The target is the bacterial protein ApaG.

Target sequence: MLEKSVTQGIEVEVESFFVPEQSDKNHSRYFFSYRVRISNTSRIPVQLVARSWVITDGHGRTESVEGAGVIGQQPKLRPGEVFEYESFCPLETPTGTMRGSYQMLCLESGDNFQAEIPSFFLVEPSSFH

Starting minibinder sequence: MKRLGDMTDEELREEARRLLAEHPDDPDELLNAVRSGIDQGGVEDAWYYHDLAKALVEVLEER

Folding the sequences together gives this model.
Amino acid sequence: MLEKSVTQGIEVEVESFFVPEQSDKNHSRYFFSYRVRISNTSRIPVQLVARSWVITDGHGRTESVEGAGVIGQQPKLRPGEVFEYESFCPLETPTGTMRGSYQMLCLESGDNFQAEIPSFFLVEPSSFH
Amino acid sequence: MKRLGDMTDEELREEARRLLAEHPDDPDELLNAVRSGIDQGGVEDAWYYHDLAKALVEVLEER
Repeated sequence: MLEKSVTQGIEVEVESFFVPEQSDKNHSRYFFSYRVRISNTSRIPVQLVARSWVITDGHGRTESVEGAGVIGQQPKLRPGEVFEYESFCPLETPTGTMRGSYQMLCLESGDNFQAEIPSFFLVEPSSFH
Repeated sequence: MKRLGDMTDEELREEARRLLAEHPDDPDELLNAVRSGIDQGGVEDAWYYHDLAKALVEVLEER
């Protein structure tokens, strides 16, 4: 499923996938991947400097992750530029959610803002029943 | 050689205790760093860091 948010001209699109070959339902191991596309539709150059995630499993337990950059990078996005990456979310439940934000640095002003990551579901296909 | 996803619960708890001994003053920062490994590594690393974070929580709850 594809989700989208826009914050101050920074567009964040996320799509998640269940990965059966890295999962084991008999041991409650459910592996998800997600692909993120970040587009700068504003007129100001920005840099992604940090990420903040909140992950909720099917039992309602939450975990938070905060750290520098994404996948070891702090991409700079000039007006019209796009950055894409893929990452993973292992769960012990067949469903869950993720949400969060990226800390963006406005390269000309030095101001910061949080670009919203849209909330999205992580769903193992047989859970639709 | 043991694959990253093949460690026993006891081996993971031993690793968690070792990491706590190396970082005794800030267990919450350690947990965040371990969880950060989930989304920065490859597929096999993601399961390892997931399992390690779980073990770290269990060790911290024993205190």

Every structure and outcome here is a prediction, and none draws on a binding experiment.

## Round 1

Val43Leu + Ala46Phe is predicted to bind far worse than the starting design. In the binder's third helix, Val43 rests against target Gln22, Phe31 and Phe88, and Ala46 also meets Phe31. The larger pair may crowd this aromatic patch, but the modelled complex is too uncertain to show how. The starting sequence remains the working design.

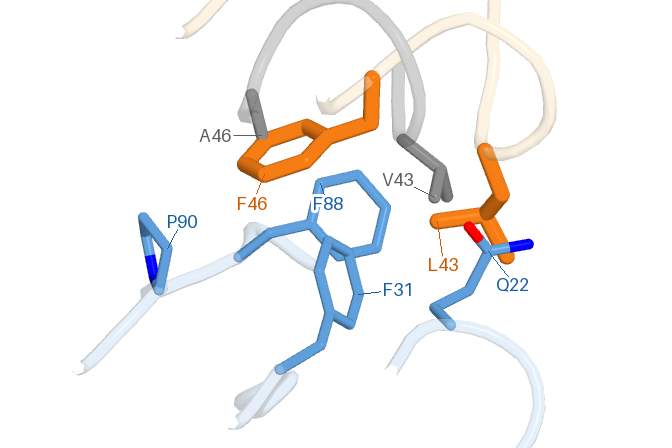
Val43Leu + Ala46Phe near target Gln22, Phe31 and Phe88, with old side chains gray, new ones orange and target residues blue. Throughout, dashed lines are the polar contacts of just the one model drawn; the text goes by what most predictions agree on, which may be fewer bonds.

## Round 2

Ala33Asp + Asp39Met + Gln40Glu scores above the working design and replaces it. In the second helix, position 39 trades a salt bridge to target Arg51 for nonpolar contact with target Trp53 and Val65. Glu40 takes over the bridge, while binder Asp33 has no stable partner. The likely advantage is added hydrophobic contact with the arginine still paired.

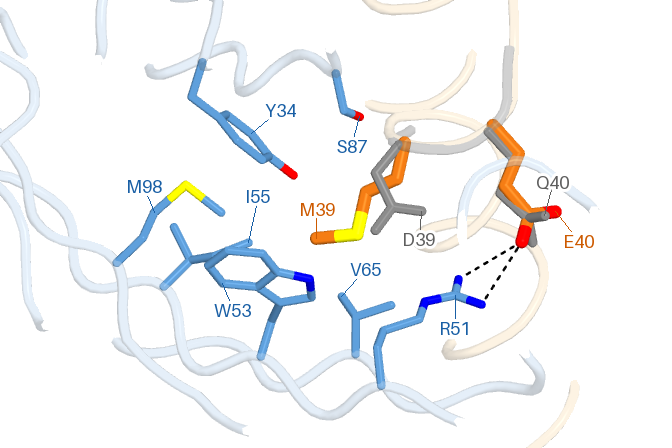
Asp39Met + Gln40Glu beside target Arg51, Trp53 and Val65.

## Round 3

Met39Pro + Glu40Gln + Val43Glu is a much poorer predicted binder and is dropped. Pro39 loses target Trp53 and Val65 and the backbone hydrogen bond to target Ser87, and Gln40 gives up the salt bridge. Glu43 keeps valine's neighbours but puts a charge against target Phe31 and Phe88. Any of these could be costly.

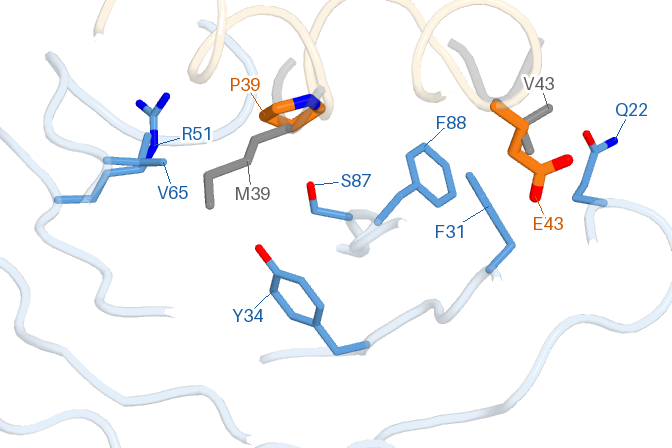
Met39Pro + Val43Glu with target Phe31, Val65, Ser87 and Phe88.

## Round 4

Met39Phe + Gly41Ser + Gly42Thr + Val43Leu scores far below the working design. Phe39 exchanges target Trp53 for Tyr34, Ile55 and Met98, Leu43 keeps valine's partners, and loop positions 41 and 42 still only graze target Phe88. The contacts do not explain the loss; the binder's turn may need the backbone freedom of glycine.

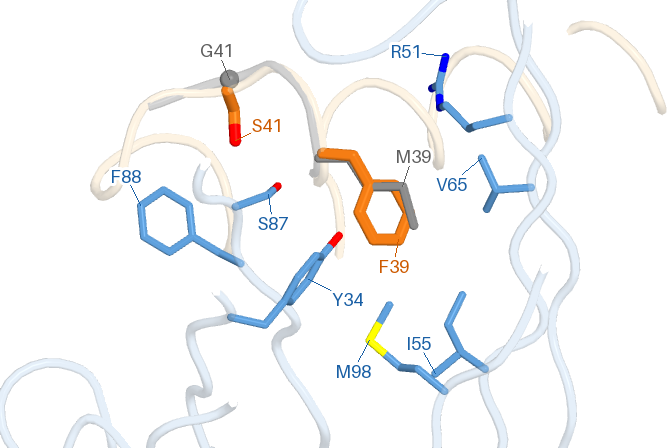
Met39Phe + Gly41Ser near target Tyr34, Ile55, Phe88 and Met98.

## Round 5

Lys2Arg + Ile38Ala is predicted to be beneficial and is carried forward. Position 2 makes no lasting contact, and Ala38 meets target Pro90 as isoleucine did. Binder Met39 now reaches target Ile55 and forms a backbone-to-backbone hydrogen bond with target Phe88, while Glu40 lies against target Arg51. The smaller side chain may let the second helix settle closer.

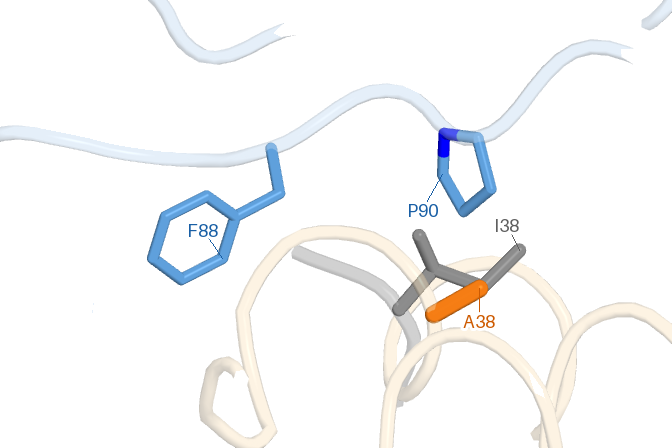
Ile38Ala next to target Phe88 and Pro90.

## Round 6

Glu40Leu + Trp47Tyr is expected to hurt badly and is rejected. Glu40 bridges to target Arg51, touches target Val70 and Ile71, and hydrogen-bonds to the Ile71 backbone; leucine retains only nonpolar contact with Ile71. In the third helix, Tyr47 keeps tryptophan's hydrogen bond to the target Gln22 backbone, but its smaller ring misses target Tyr30 and Leu91. Both losses plausibly contribute.

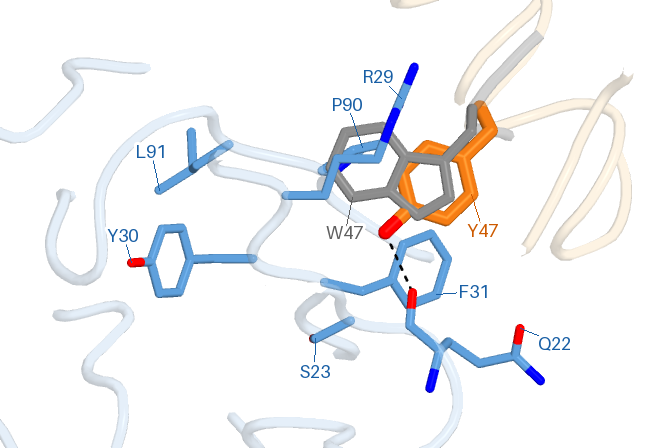
Trp47Tyr among target Gln22, Tyr30, Phe31, Pro90 and Leu91.

## Round 7

Arg35Tyr + Ser36Ala + Glu40Asp + Val43Asp is predicted to bind worse, so the working design stands. Tyr35 loses a salt bridge to target Glu63, and Ala36 loses a hydrogen bond to target Arg51. Asp40 keeps glutamate's polar links without its wider contact, suggesting that length matters alongside charge. Asp43 hydrogen-bonds to target Gln22 but sets an acid beside aromatic rings.

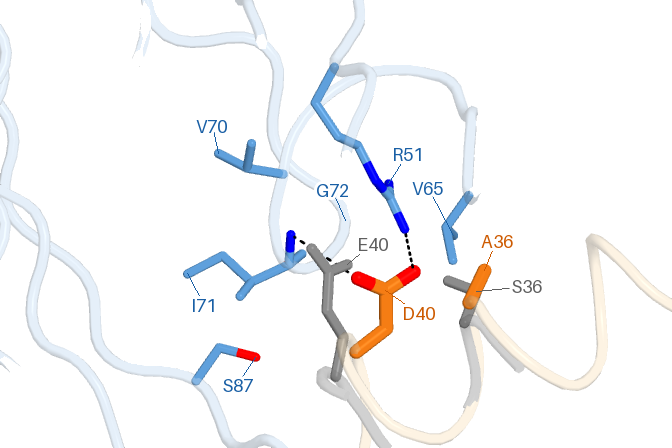
Glu40Asp + Ser36Ala around target Arg51, Val70 and Ile71.

## Round 8

Asp6Gly + Leu12Ala + Glu14Ala + Gly42Pro is a better predicted binder and becomes the working design. None of the new residues holds a steady target contact, yet binder Leu4 now lies against target Gln22, Ser23 and Arg29. The effect appears indirect: Gly6 might free the N-terminal loop, or Pro42 might stiffen the turn before the third helix.

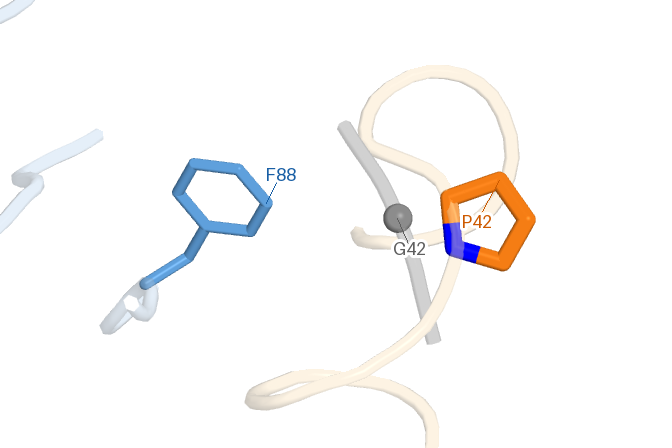
Gly42Pro near target Phe88.

## Round 9

Met7Phe + Ser36Asp + Asp51Met + Lys54Arg scores below the working design. Asp36 gains a salt bridge to target Arg51, but binder Met51 forfeits one to target Arg29. Arg54 keeps its pairing with target Glu92 while approaching the like-charged target Arg61, and position 7 stays marginal. Binder Leu4 also leaves target Gln22 and Ser23, so the losses seem to outweigh the new bridge.

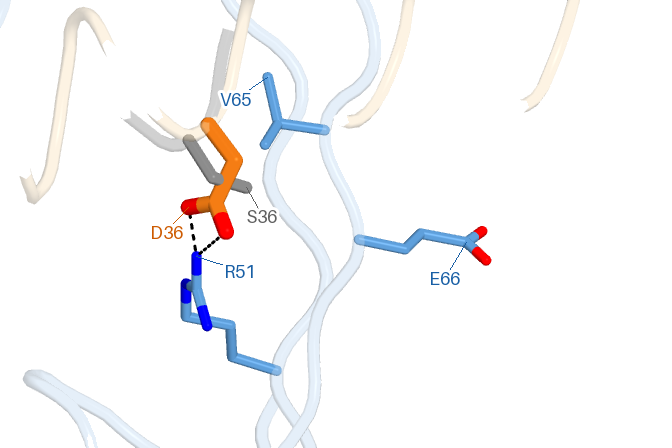
Ser36Asp beside target Arg51 and Val65.

## Round 10

Leu4Phe + Glu40Tyr + His50Phe is predicted to be deleterious and is set aside. Phe4 shifts from target Arg29 toward Glu21 and Asp24. Tyr40 hydrogen-bonds to target Trp53 but gives up the links to target Arg51's charge and Ile71's backbone. Phe50 adds target Leu91 and loses the hydrogen bond to target Glu92. Broader aromatic contact apparently fails to repay those polar interactions.

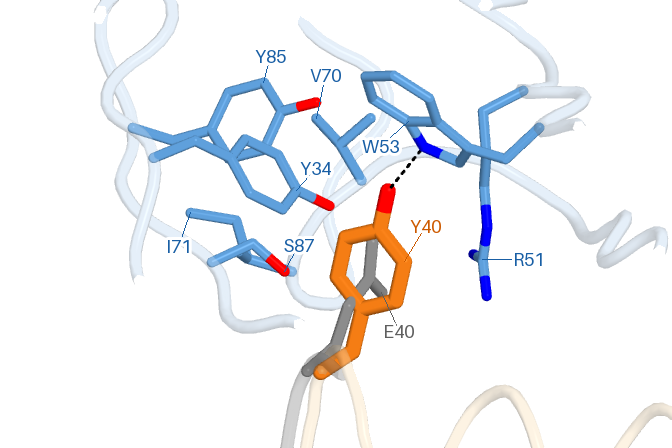
Glu40Tyr with target Arg51, Trp53, Val70 and Ile71.

## Round 11

Trp47Glu + Asp51Phe is predicted to bind far worse and is discarded. Glu47 takes over the salt bridge to target Arg29, while Phe51 simply leans on that arginine. Tryptophan's contacts with target Gln22, Tyr30, Phe31, Pro90 and Leu91 vanish, and binder Leu4 detaches. A relocated salt bridge seems a poor substitute for the large ring.

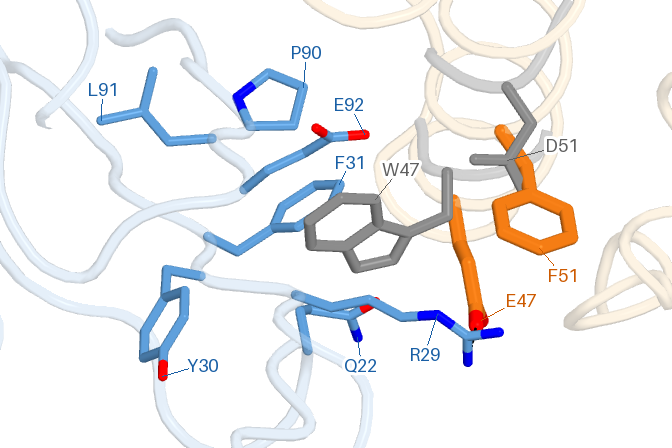
Trp47Glu + Asp51Phe near target Arg29, Phe31 and Pro90.

## Round 12

Leu4Phe + Ser36Leu + Glu40Arg + Asp51Asn scores far below the working design. Arg40 confronts target Arg51 with a like charge, and Leu36 swaps its hydrogen bond to that arginine for contact with target Val65. Binder Asn51 reduces the target Arg29 bridge to a hydrogen bond, and Phe4 touches only Arg29. Both target arginines lose their acidic partners, a likely source of the drop.

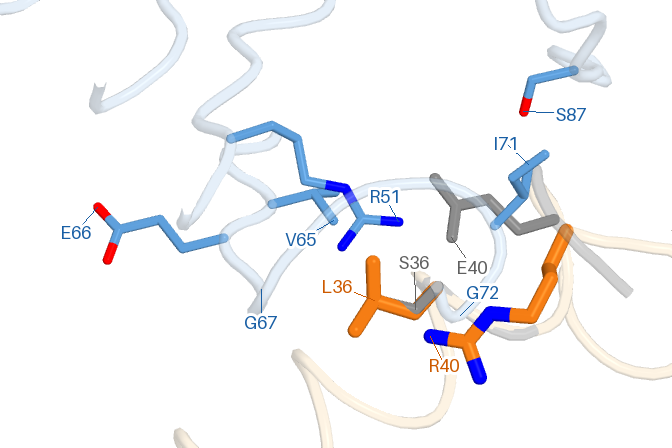
Glu40Arg + Ser36Leu around target Arg51 and Val65.

## Round 13

Arg3Ile + Asn32Arg + Glu40Ala + Lys54Glu is expected to hurt severely and is not kept. Ile3 loses a salt bridge to target Asp24, Arg32 loses the hydrogen bond to the target Glu66 backbone, and Ala40 scarcely reaches target Arg51. Glu54 pairs with target Arg61 but sits near the like-charged target Glu92. The damage may be spread across these polar sites.

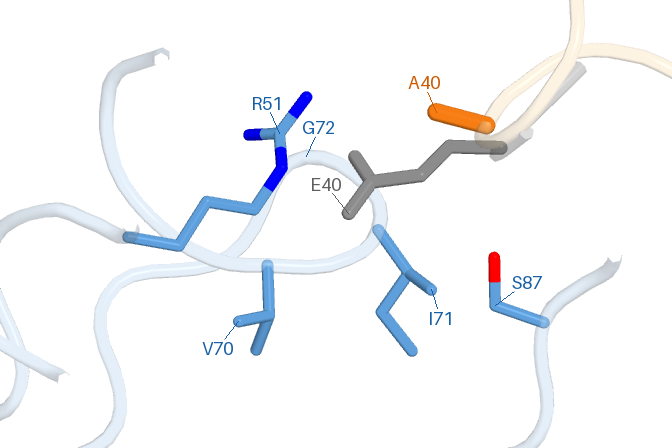
Glu40Ala near target Arg51, Val70 and Ile71.

## Round 14

Arg3His + Asn32Gln + Ala38Arg + Glu40Leu is a poorer predicted binder, leaving the working design in place. Gln32 hydrogen-bonds to the backbones of target Ser64 and Glu66, and Arg38 bridges to target Glu63. However, His3 releases target Asp24, Leu40 abandons target Arg51, and binder Met39 loses its backbone bond to target Phe88. These losses probably exceed the gains.

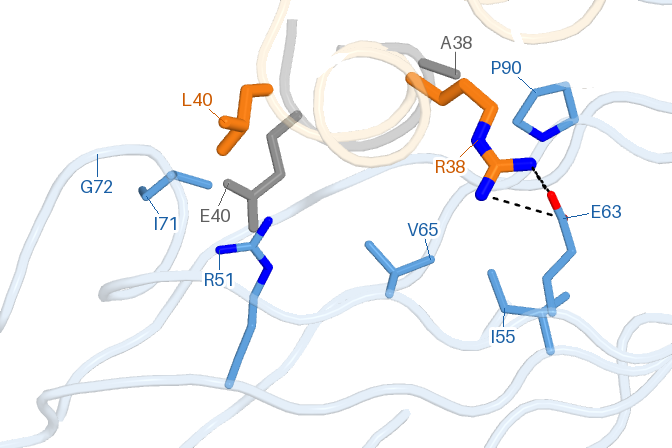
Glu40Leu + Ala38Arg with target Arg51, Glu63, Ile71 and Pro90.

## Round 15

Met39Asp + Glu40Arg + Glu61Lys is predicted to be strongly deleterious and is dropped. Asp39 bridges to target Arg51 and hydrogen-bonds to target Tyr34 and Ser87, but vacates the hydrophobic patch of target Trp53, Ile55 and Val65. Arg40 again places a positive charge by target Arg51, and binder position 61 stays off the interface. Lost nonpolar contact and repulsion could both contribute.

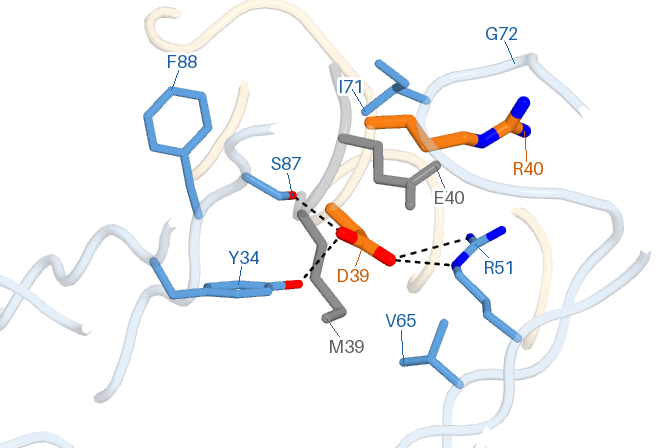
Met39Asp + Glu40Arg among target Tyr34, Arg51, Val65 and Ser87.

## Round 16

Met7Arg + Asn32Ile + Val43Ile + Asp51Thr is predicted to bind worse and is not adopted. Ile43 preserves valine's contacts, and position 7 remains peripheral. Ile32 cannot hydrogen-bond through its side chain to target Glu66, Thr51 loses the bridge to target Arg29, and binder Leu4 comes away. Those lost contacts are the more evident explanation.

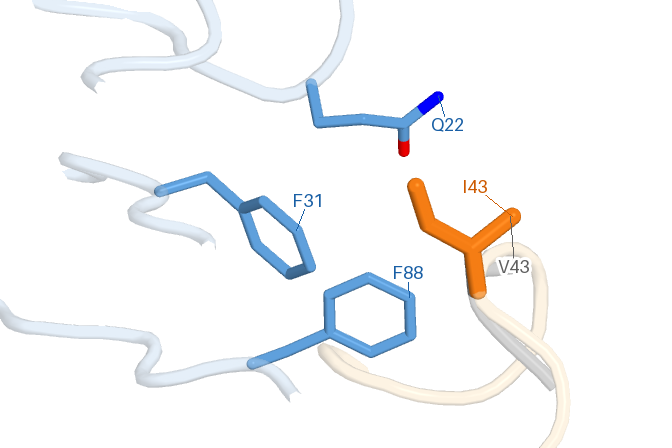
Val43Ile against target Gln22, Phe31 and Phe88.

## Final design

The best design is the one from round 8, which scores far above the start and has a confidently modelled interface. It carries Lys2Arg + Asp6Gly + Leu12Ala + Glu14Ala + Ala33Asp + Ile38Ala + Asp39Met + Gln40Glu + Gly42Pro.

Final sequence: MRRLGGMTDEEARAEARRLLAEHPDDPDELLNDVRSGAMEGPVEDAWYYHDLAKALVEVLEER

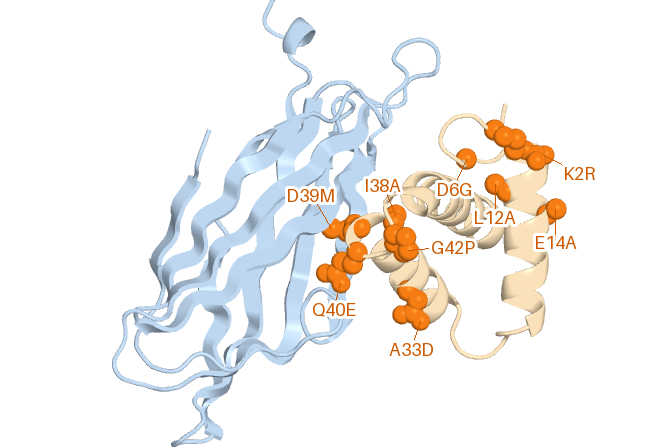
The final complex, with ApaG pale blue, the binder pale orange and side chains that differ from the start as orange spheres.

## What ApaG wants from a binder

Replacements always came in groups, so preferences at single positions are inferences. On the binder's second helix, the predictions favor a flexible hydrophobic methionine at 39 against target Trp53, Ile55 and Val65, and glutamate at 40 to reach target Arg51 and the Ile71 backbone. Every set that removed Glu40 scores lower. A small residue at 38 and hydrogen-bonding side chains at 32 and 36 appear to support this pair.

On the third helix, they favor compact nonpolar residues at 43 and 46 against target Phe31, and tryptophan at 47 spanning target Tyr30, Phe31, Pro90 and Leu91. Binder Asp51 complements target Arg29, while His50 and Lys54 engage target Glu92. At the N-terminus, Arg3 pairs with target Asp24 and Leu4 covers target Gln22, Ser23 and Arg29.

The predictions argue against positive charge facing target Arg51, acids on the hydrophobic patches, shrinking binder Trp47, and trading salt bridges for bulk.